# Fitting an antibody to an arginine-bearing helical site

An arginine side chain poses two chemical problems: its charged tip needs polar partners, while its stem and flat faces favor close packing. Here an antibody Fv must meet both needs on the IclR helix-turn-helix domain-containing protein of Roseicitreum antarcticum, where arginines lie beside serines and small nonpolar residues. All structures and shifts in binding described here are computed, not measured.

Target sequence: MGMERDLGLDVLNPVERDIICALAEIAEGCKTAVRTEQLCAHELLSAVPASSLHRALRGLLTRGWISHPEGRKAGLFMLVR

Starting Fv: VH: QVQLVESGGGVVQPGRSLRLSCAASGFTFSDHDMHWVRQAPGKGLEWVAVIFYDEGYKYYADSVKGRFTISRDNSKNTLYLQMNSLRAEDTAVYYCAREEEFNGDPFGAIDIWGQGTMVTVSS VL: DIQMTQSPSTLSASVGDRVTITCRASQSVYNYLAWYQQKPGKAPKLLIYKASSLHSGVPLRFSGSGSGTEFTLTISSLQPDDFATYYCQQNYVNHTFGQGTKVEIK

Predicted structure:
């Protein structure tokens, strides 16, 4: 509803927004790395095919919304903010 | 002068294998996700497979999983489709297709198609 | 899987007519919908991406609209070159094509 605009999410596509929301829920405001399987199991993302999830993660990484901890390239993600 | 040229089609018996190739030119091949899309005679378009430009991830339609393998060789600007255990229902024109990301959106669209190569699977 | 249903399957129209083709998705694909034109014996050609954005080099008589589950392709004044089959494709969740709409010129 209005939560997506409150977090500045209106510039992201729908799958990207759902990833950011899922990461924020799983991390509970902490800078905690989150595994791909935790994202896939989250209710916001459970119906998203792996290919669509990968494309959205790629977009978020490229634009700096998320990162890999300690220079890892896959499987583990954390919010930059 | 962006161009995709498929080759390797032909007539084969059920259970046999074929390997399709797609030569790309006029663009930076390694920047694009690449697809195979097929069209049975007189029928509509059916997506077959994609291979991503990053990390080499591959995804397939359920109808071809376990039988077909998509691959790419960026040093040769070439996309491949290895088709094993061919069935009559695989009879189609196979198109090589390039995906473009418009305005940085990772959910792009296919903007360039080859002319296709015909695969006929019959006894 | 998202099912894409086009209507009509075939339409006949005269040069100069306004032509509308519809595409319905079984669930929301937001605006991740493309339209393609295919002439007999030729590869498909991209017309519209993201529901309403005209691809480079496509004539201005083509336009797309819609979001969510309902989309339209409109040809404002049909030309002889527009005889073709048109496909919609969603690319939000995998890549699903509609069955196609054949446009025949009277």
């Amino acid at each position: 509803m209005g939560m997506e605009r409150d977090l500045g999410l209106d510039v992201l596509n729908p799958v990207e927004r759902d990833i950011i929301c899922a990461l924020a829920e799983i991390a509970e405001g902490c800078k905690t790395a989150v595994r791909t399987e935790q994202l896939c199991a989250h209710e916001l993302l459970s119906a998203v095919p792996a290919s669509s999830l990968h494309r959205a993660l790629r977009g978020l990484l490229t634009r700096g919304w998320i990162s890999h901890p300690e220079g890892r390239k896959a499987g583990l993600f954390m919010l930059v903010r | 002068q962006v161009q995709l040229v498929e080759s390797g089609g032909g007539v084969v018996q059920p259970g046999r294998s074929l390997r399709l190739s797609c030569a790309a030119s006029g663009f930076t091949f390694s920047d694009h996700d690449m697809h195979w899309v097929r069209q049975a005679p007189g029928k509509g378009l059916e997506w077959v497979a994609v291979i991503f430009y990053d990390e080499g991830y591959k995804y397939y339609a359920d109808s071809v999983k376990g039988r077909f393998t998509i691959s790419r060789d960026n040093s040769k600007n070439t996309l491949y489709l290895q088709m094993n255990s061919l069935r009559a229902e695989d009879t189609a024109v196979y198109y090589c297709a390039r995906e473009e990301e418009f305005n940085g959106d990772p959910f792009g669209a296919i903007d360039i198609w080859g002319q296709g190569t015909m695969v006929t699977v019959s006894s | 899987d998202i099912q894409m249903t086009q209507s009509p399957s075939t339409l006949s129209a005269s040069v100069g007519d306004r032509v509308t083709i519809t595409c319905r998705a079984s669930q929301s694909v937001y605006n991740y919908l493309a339209w393609y034109q295919q002439k007999p014996g030729k590869a498909p050609k991209l017309l519209i991406y993201k529901a309403s954005s005209l691809h480079s080099g496509v004539p201005l008589r083509f336009s797309g609209s819609g979001s969510g589950t309902e989309f339209t392709l409109t040809i404002s004044s049909l030309q002889p070159d527009d005889f073709a089959t048109y496909y919609c494709q969603q690319n939000y969740v995998n890549h699903t094509f509609g069955q196609g709409t054949k446009v025949e010129i009277k």

H: and L: mark the binder's heavy and light chains, each numbered sequentially rather than by an antibody convention. Unprefixed residues, such as the histidine H54, belong to the target. The starting design is the first running best.

## 1. H:Y59N/H:F107Y/L:Y30M/L:N94S

H:Y59 packs against A50 and S51, H:F107 against V15, S52 and R55, L:Y30 against P14, and L:N94 against P49. The predicted outcome of these changes is a loss of binding. The mutant has no reliable pose, so its contacts cannot identify the cause.

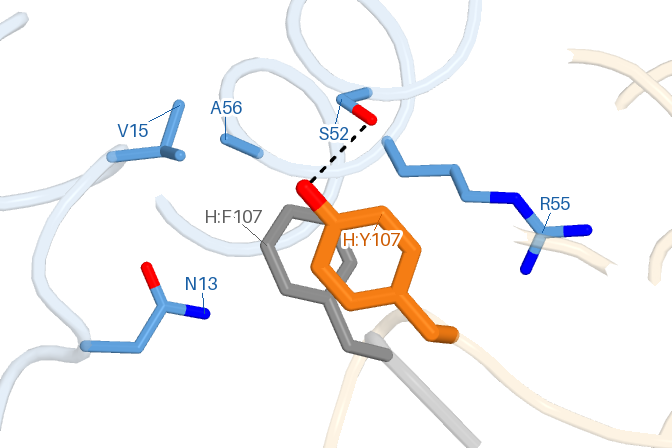
H:F107Y near V15, S52 and R55, with the old side chain gray, the new one orange and target residues blue. Each close-up shows one of several predicted models, with close polar atoms joined by dashes; the text goes by what most predictions agree on, which may be fewer bonds.

## 2. H:Y57V/H:Y59L/L:Y32R/L:N94L

H:Y57 rests on H54 and L:Y32 on N13 and P14, while H:Y59 and L:N94 cover the stretch from P49 to S51. For predicted binding, this combination is detrimental. No dependable pose emerges; removing several aromatic rings may sacrifice too much packing surface.

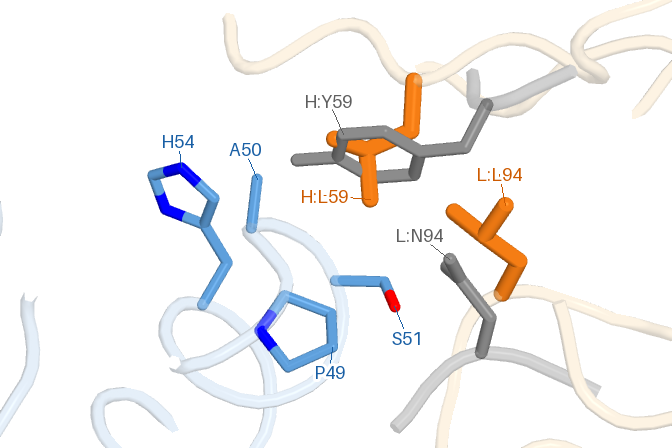
H:Y59L and L:N94L beside P49, A50, S51 and H54.

## 3. H:Y57T/H:F107L/L:Y30R/L:Y32S

These changes replace the rings lying against H54, R55 and the N13–V15 patch. Swapped into the running best, they impair modelled binding. The pose is uncertain, but smaller or charged side chains plausibly cover these surfaces less well.

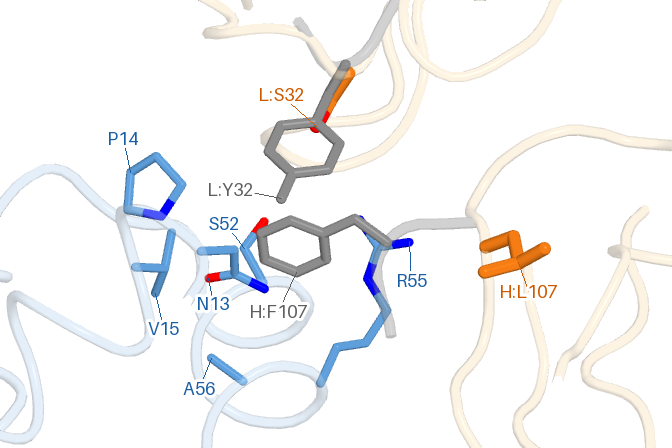
H:F107L and L:Y32S laid onto the earlier design's pose, near N13, P14, V15 and R55.

## 4. H:Y53V/L:H95Y

H:Y53, in CDR-H2, packs against R58, and L:H95, in CDR-L3, only grazes R55. With both changes, the complex is expected to form less readily. Without a trustworthy pose, lost cover on R58 cannot be distinguished from crowding near R55.

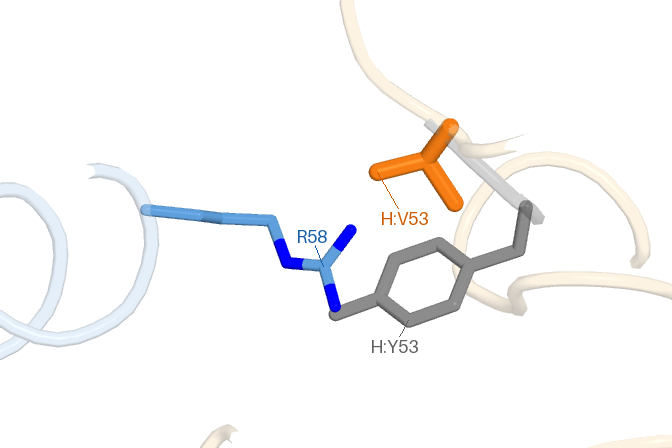
H:Y53V beside R58.

## 5. L:H95G

This change removes the histidine side chain at the edge of R55. If it were made, predicted binding would be greatly improved, and the mutant becomes the running best.

The glycine makes no lasting target contact, but its surroundings rearrange. R55 gains a salt bridge from H:D33 and a backbone hydrogen bond from H:P106, while losing one from L:N91. L:Y92 reaches P49, and H:F107 leaves V15. The likely inference is that the vacated space lets R55 settle among better partners.

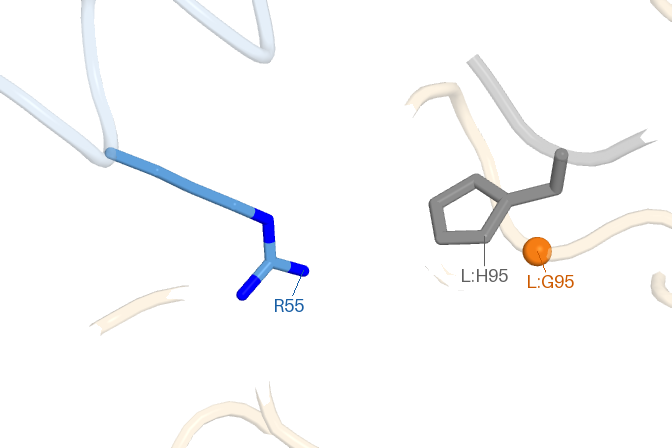
L:H95G beside R55.

## 6. H:D105S/L:Y92W

H:D105, in CDR-H3, hydrogen-bonds to N13. L:Y92 packs against V15, P49 and S52, and its backbone bonds to S52. The computed outcome is a large loss of binding. No convincing pose remains; serine may be too short to reach N13, or tryptophan too bulky for the tyrosine's niche.

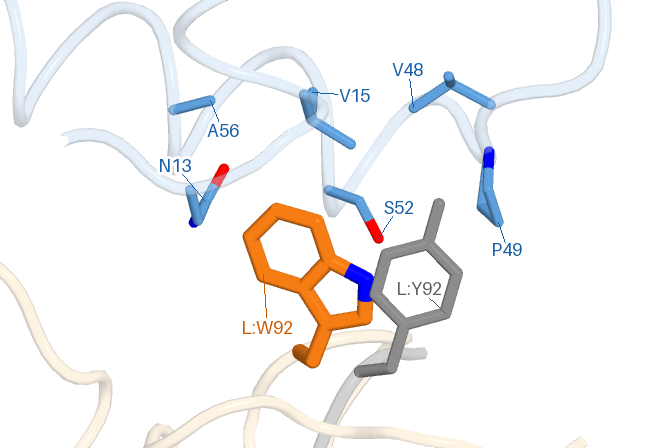
L:Y92W among V15, V48, P49 and S52.

## 7. H:F52L/L:Y32D

H:F52, in CDR-H2, lies against R55, while L:Y32 now only brushes N13 and P14. As far as predicted binding goes, the pair is strongly detrimental. The model cannot place the mutant reliably. Leucine lacks the flat face that suits arginine, but the new aspartate could also be responsible.

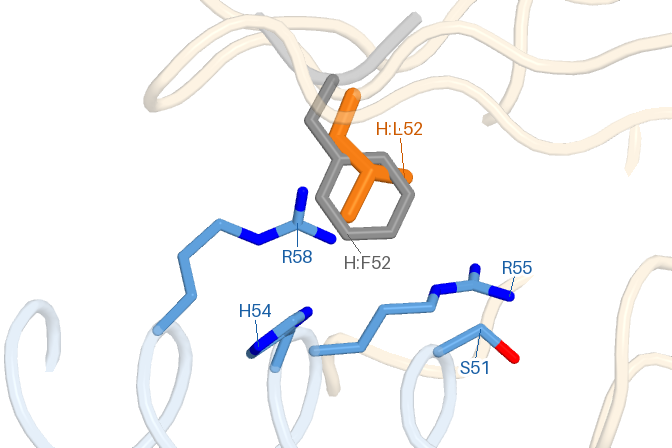
H:F52L near S51, H54, R55 and R58.

## 8. H:Y59L

H:Y59 packs against S51 and hydrogen-bonds to H54. Placed in the running best, leucine leaves modelled binding about the same and is not kept. It retains the S51 packing but loses the hydrogen bond. H:Y57 gains packing on S51 and L:V93 a backbone bond to it, which may compensate.

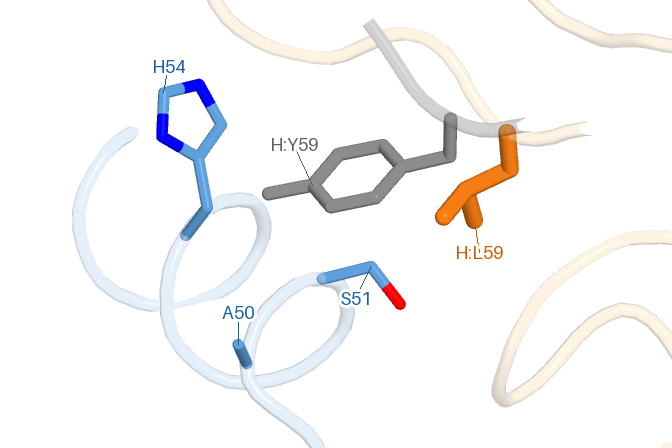
H:Y59L beside A50, S51 and H54.

## 9. H:P106A

H:P106, in CDR-H3, packs against R55 and G59 and makes a backbone hydrogen bond to R55. With alanine here, the complex is predicted to form far less readily. Only the R55 packing survives, and neighboring H:F107 loses N13. Proline's ring restricts the backbone, so it probably shapes the loop as well as filling space.

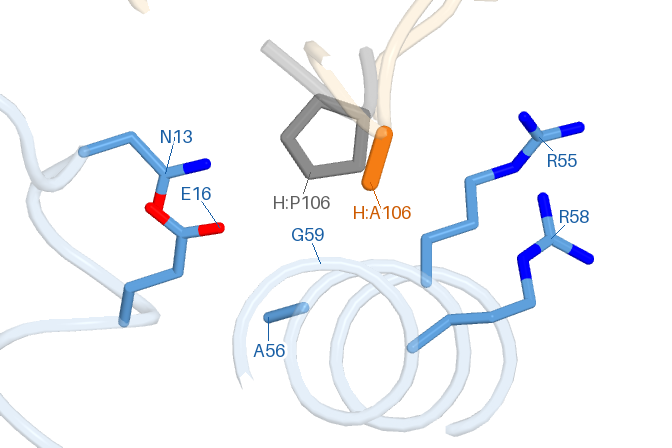
H:P106A near N13, R55, R58 and G59.

## 10. H:G104E/L:Y92M

H:G104 skims R63, and L:Y92 spans V15, P49 and S52. If both were changed, predicted binding would be compromised. The glutamate packs against R63 without forming a salt bridge. Methionine keeps V15 and the backbone bond to S52 but loses packing on P49 and S52. A flexible chain may replace the broad ring poorly, though losing glycine could also strain CDR-H3.

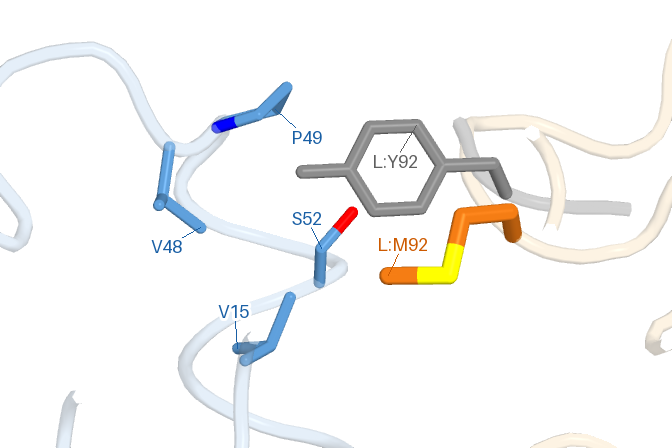
L:Y92M among V15, V48, P49 and S52.

## 11. H:Y59T/L:Y30F

H:Y59 contacts S51 and H54, and L:Y30, in CDR-L1, rests on P14. The predicted outcome is a steep loss of binding. No credible pose explains it. Since leucine is tolerated at H:59, threonine may be too short there, or the L:Y30 hydroxyl may matter.

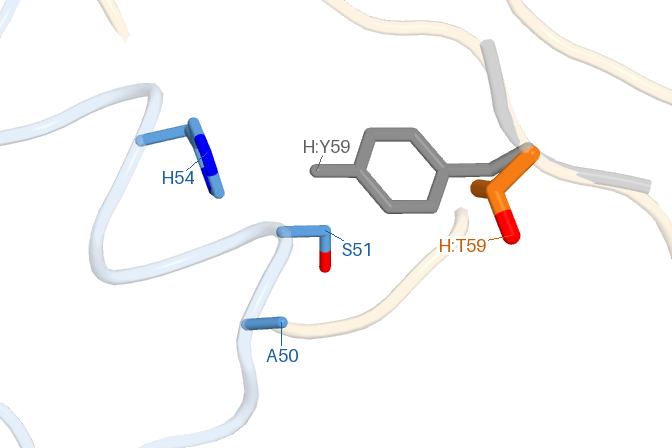
H:Y59T beside A50, S51 and H54.

## 12. H:F52V/L:Y30H

The old rings lie against R55 and P14, respectively. For computed binding, this pair is highly detrimental. The pose is unresolved, and although valine offers arginine much less surface than phenylalanine does, its effect cannot be separated from the histidine's.

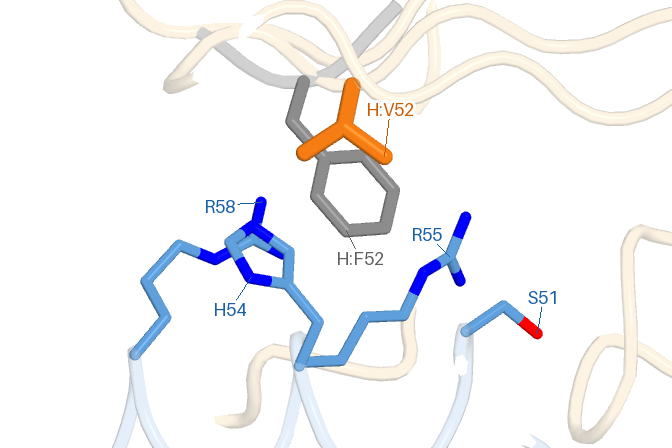
H:F52V near S51, H54, R55 and R58.

## 13. H:F107S

H:F107, in CDR-H3, packs against N13, S52 and R55. Swapped into the running best, serine severely impairs predicted binding. No reliable pose remains, and this time a single change is responsible. The large nonpolar ring probably fills a space between these target residues that serine leaves empty.

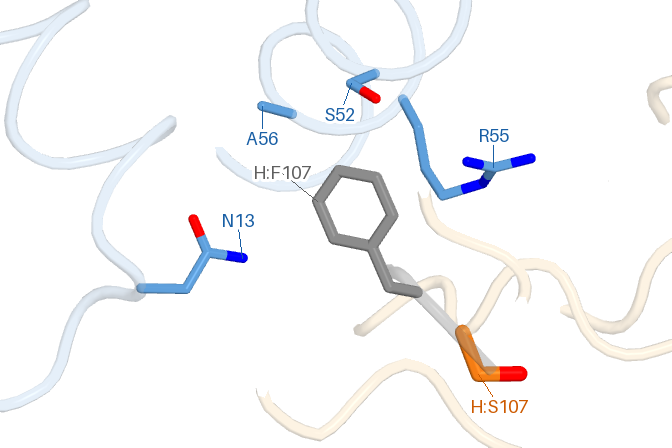
H:F107S near N13, S52, R55 and A56.

## 14. H:Y53S/H:Y59L

H:Y53 covers R58, while H:Y59 contacts S51 and H54. After these changes the complex is expected to form more readily, so this mutant becomes the running best.

Serine hydrogen-bonds to R58, and leucine keeps the S51 packing. H:Y57 gains A50 and S51, and L:N91 regains its backbone bond to R55 as H:P106 loses its own. Because H:Y59L alone is neutral, the serine probably supplies the gain, perhaps with help from the leucine.

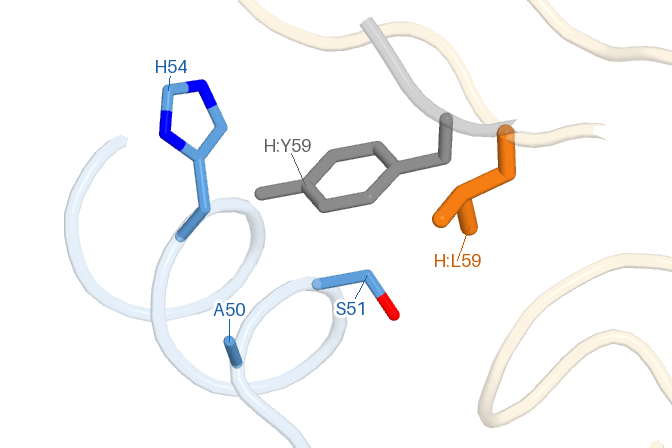
H:Y59L beside A50, S51 and H54.

## 15. H:D33S/H:D54E/H:P106I/L:Y32F

H:D33, in CDR-H1, forms salt bridges with R55 and R58. H:D54 hydrogen-bonds to H54, H:P106 packs against R55, and L:Y32 grazes N13 and P14. With all four changed, modelled binding would be weakened.

The pose shifts. Serine loses steady target contact, and glutamate only brushes R58 and L61. Isoleucine packs against both arginines and phenylalanine against N13 and V15. The added packing apparently cannot repay the lost polar bonds, although no change is isolated.

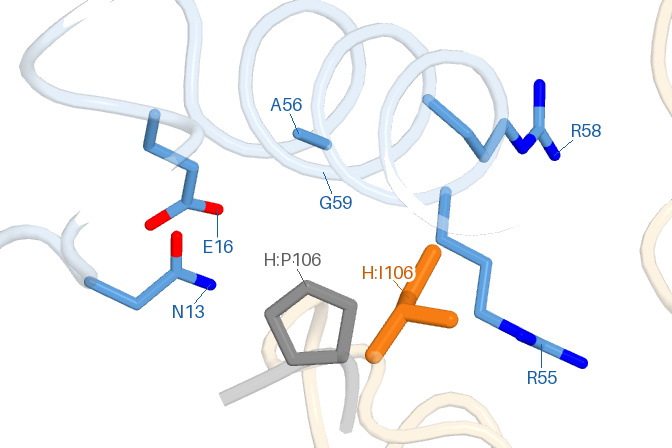
H:P106I near R55, A56, R58 and G59.

## 16. H:V50D/H:F52M/H:Y57F/H:F107T

H:V50 is at the fringe of R55. H:F52 covers S51, H54 and R55, and H:F107 covers N13, S52 and R55. H:Y57 packs against A50, S51 and H54 and hydrogen-bonds to the S51 backbone. The predicted outcome is a large loss of binding. The pose is undetermined, but removing both rings around R55 is a plausible cause.

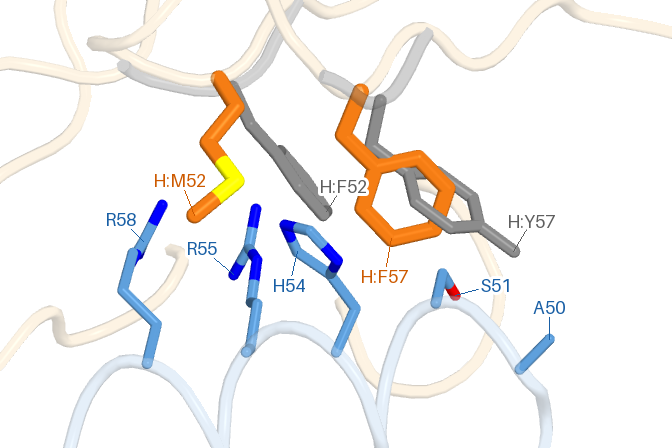
H:F52M and H:Y57F laid onto the earlier design's pose, near S51, H54 and R55.

## 17. H:F52H/H:P106Y

Both old residues pack against R55, and H:F52 also touches S51 and H54. In terms of predicted binding, the pair is very detrimental. No firm pose is found. Histidine is smaller and more polar than phenylalanine, while tyrosine adds bulk and removes proline's constraint; either could disturb R55.

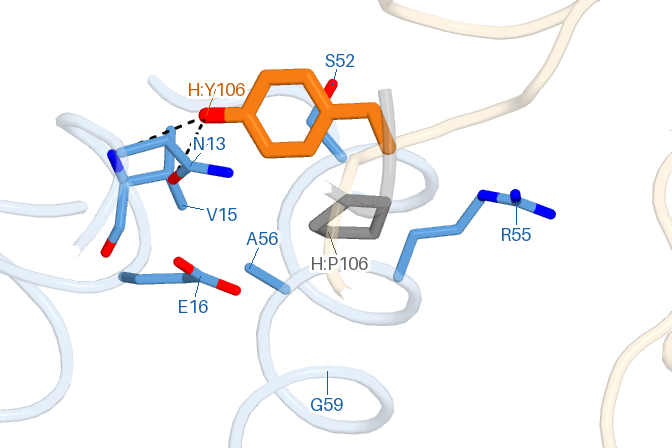
H:P106Y near N13, E16, R55 and G59.

## 18. H:S53Y/H:D54V/H:L59Y/H:N103D

H:S53 hydrogen-bonds to R58 and H:D54 to H54. H:L59 packs against S51, and H:N103 has no lasting target contact. Introduced into the running best, these changes, which include restoring two original tyrosines, boost predicted binding and are kept.

H:Y53 and H:V54 both pack against R58, H:Y59 rests on S51, and H:D103 makes no steady contact. The H:P106 backbone now bonds to both arginines, while H:Y57 loses packing on A50 and S51 and L:N91 loses its bond to R55. Fuller enclosure of R58 may help, as may extra negative charge in CDR-H3, but neither is tested alone.

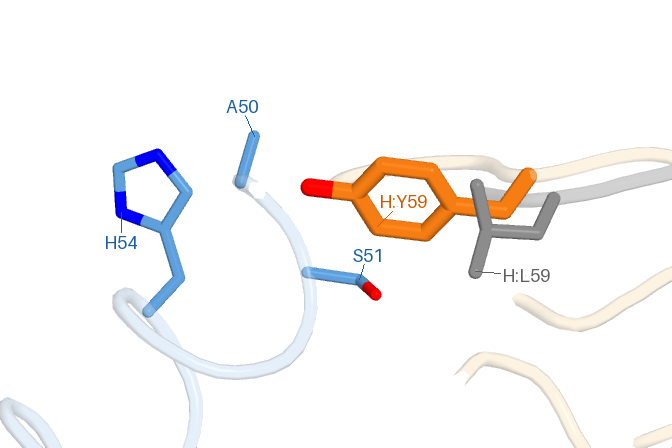
H:L59Y beside A50, S51 and H54.

## The resulting design

Mutant 18 is the best overall. It differs from the start by H:D54V/H:N103D/L:H95G and is predicted to bind far better, with moderate confidence in the modelled interface.

Final Fv: VH: QVQLVESGGGVVQPGRSLRLSCAASGFTFSDHDMHWVRQAPGKGLEWVAVIFYVEGYKYYADSVKGRFTISRDNSKNTLYLQMNSLRAEDTAVYYCAREEEFDGDPFGAIDIWGQGTMVTVSS VL: DIQMTQSPSTLSASVGDRVTITCRASQSVYNYLAWYQQKPGKAPKLLIYKASSLHSGVPLRFSGSGSGTEFTLTISSLQPDDFATYYCQQNYVNGTFGQGTKVEIK

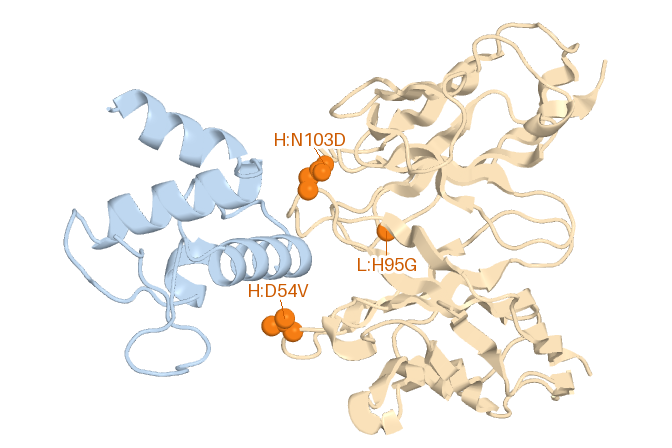
The final complex, with the target pale blue, the binder pale orange and side chains that differ from the start as orange spheres.

## What this target wants

The predictions favor surrounding R55 and R58 with both charge and packing. Acidic H:D33 bridges both, H:E99 pairs with R55, and H:E101 with R58. H:F52 and H:F107 supply aromatic faces to R55, and H:P106 contributes a rigid ring and backbone hydrogen bonds. Nearby, L:95 does best without a side chain. R58 accepts either a serine hydrogen bond from H:53 or packing from H:Y53 and H:V54.

At the edges, the favored design keeps tyrosines at L:92 against V15, P49 and S52, at L:30 against P14, and at H:57 against H54, with H:D105 bonding to N13. H:59 accepts tyrosine or leucine against S51.

The clearest changes to avoid are H:P106A and H:F107S, each sharply unfavorable alone in the predictions. Replacing H:D33, H:F52, L:Y30 or L:Y92 also looks risky, though that evidence comes only from combined changes.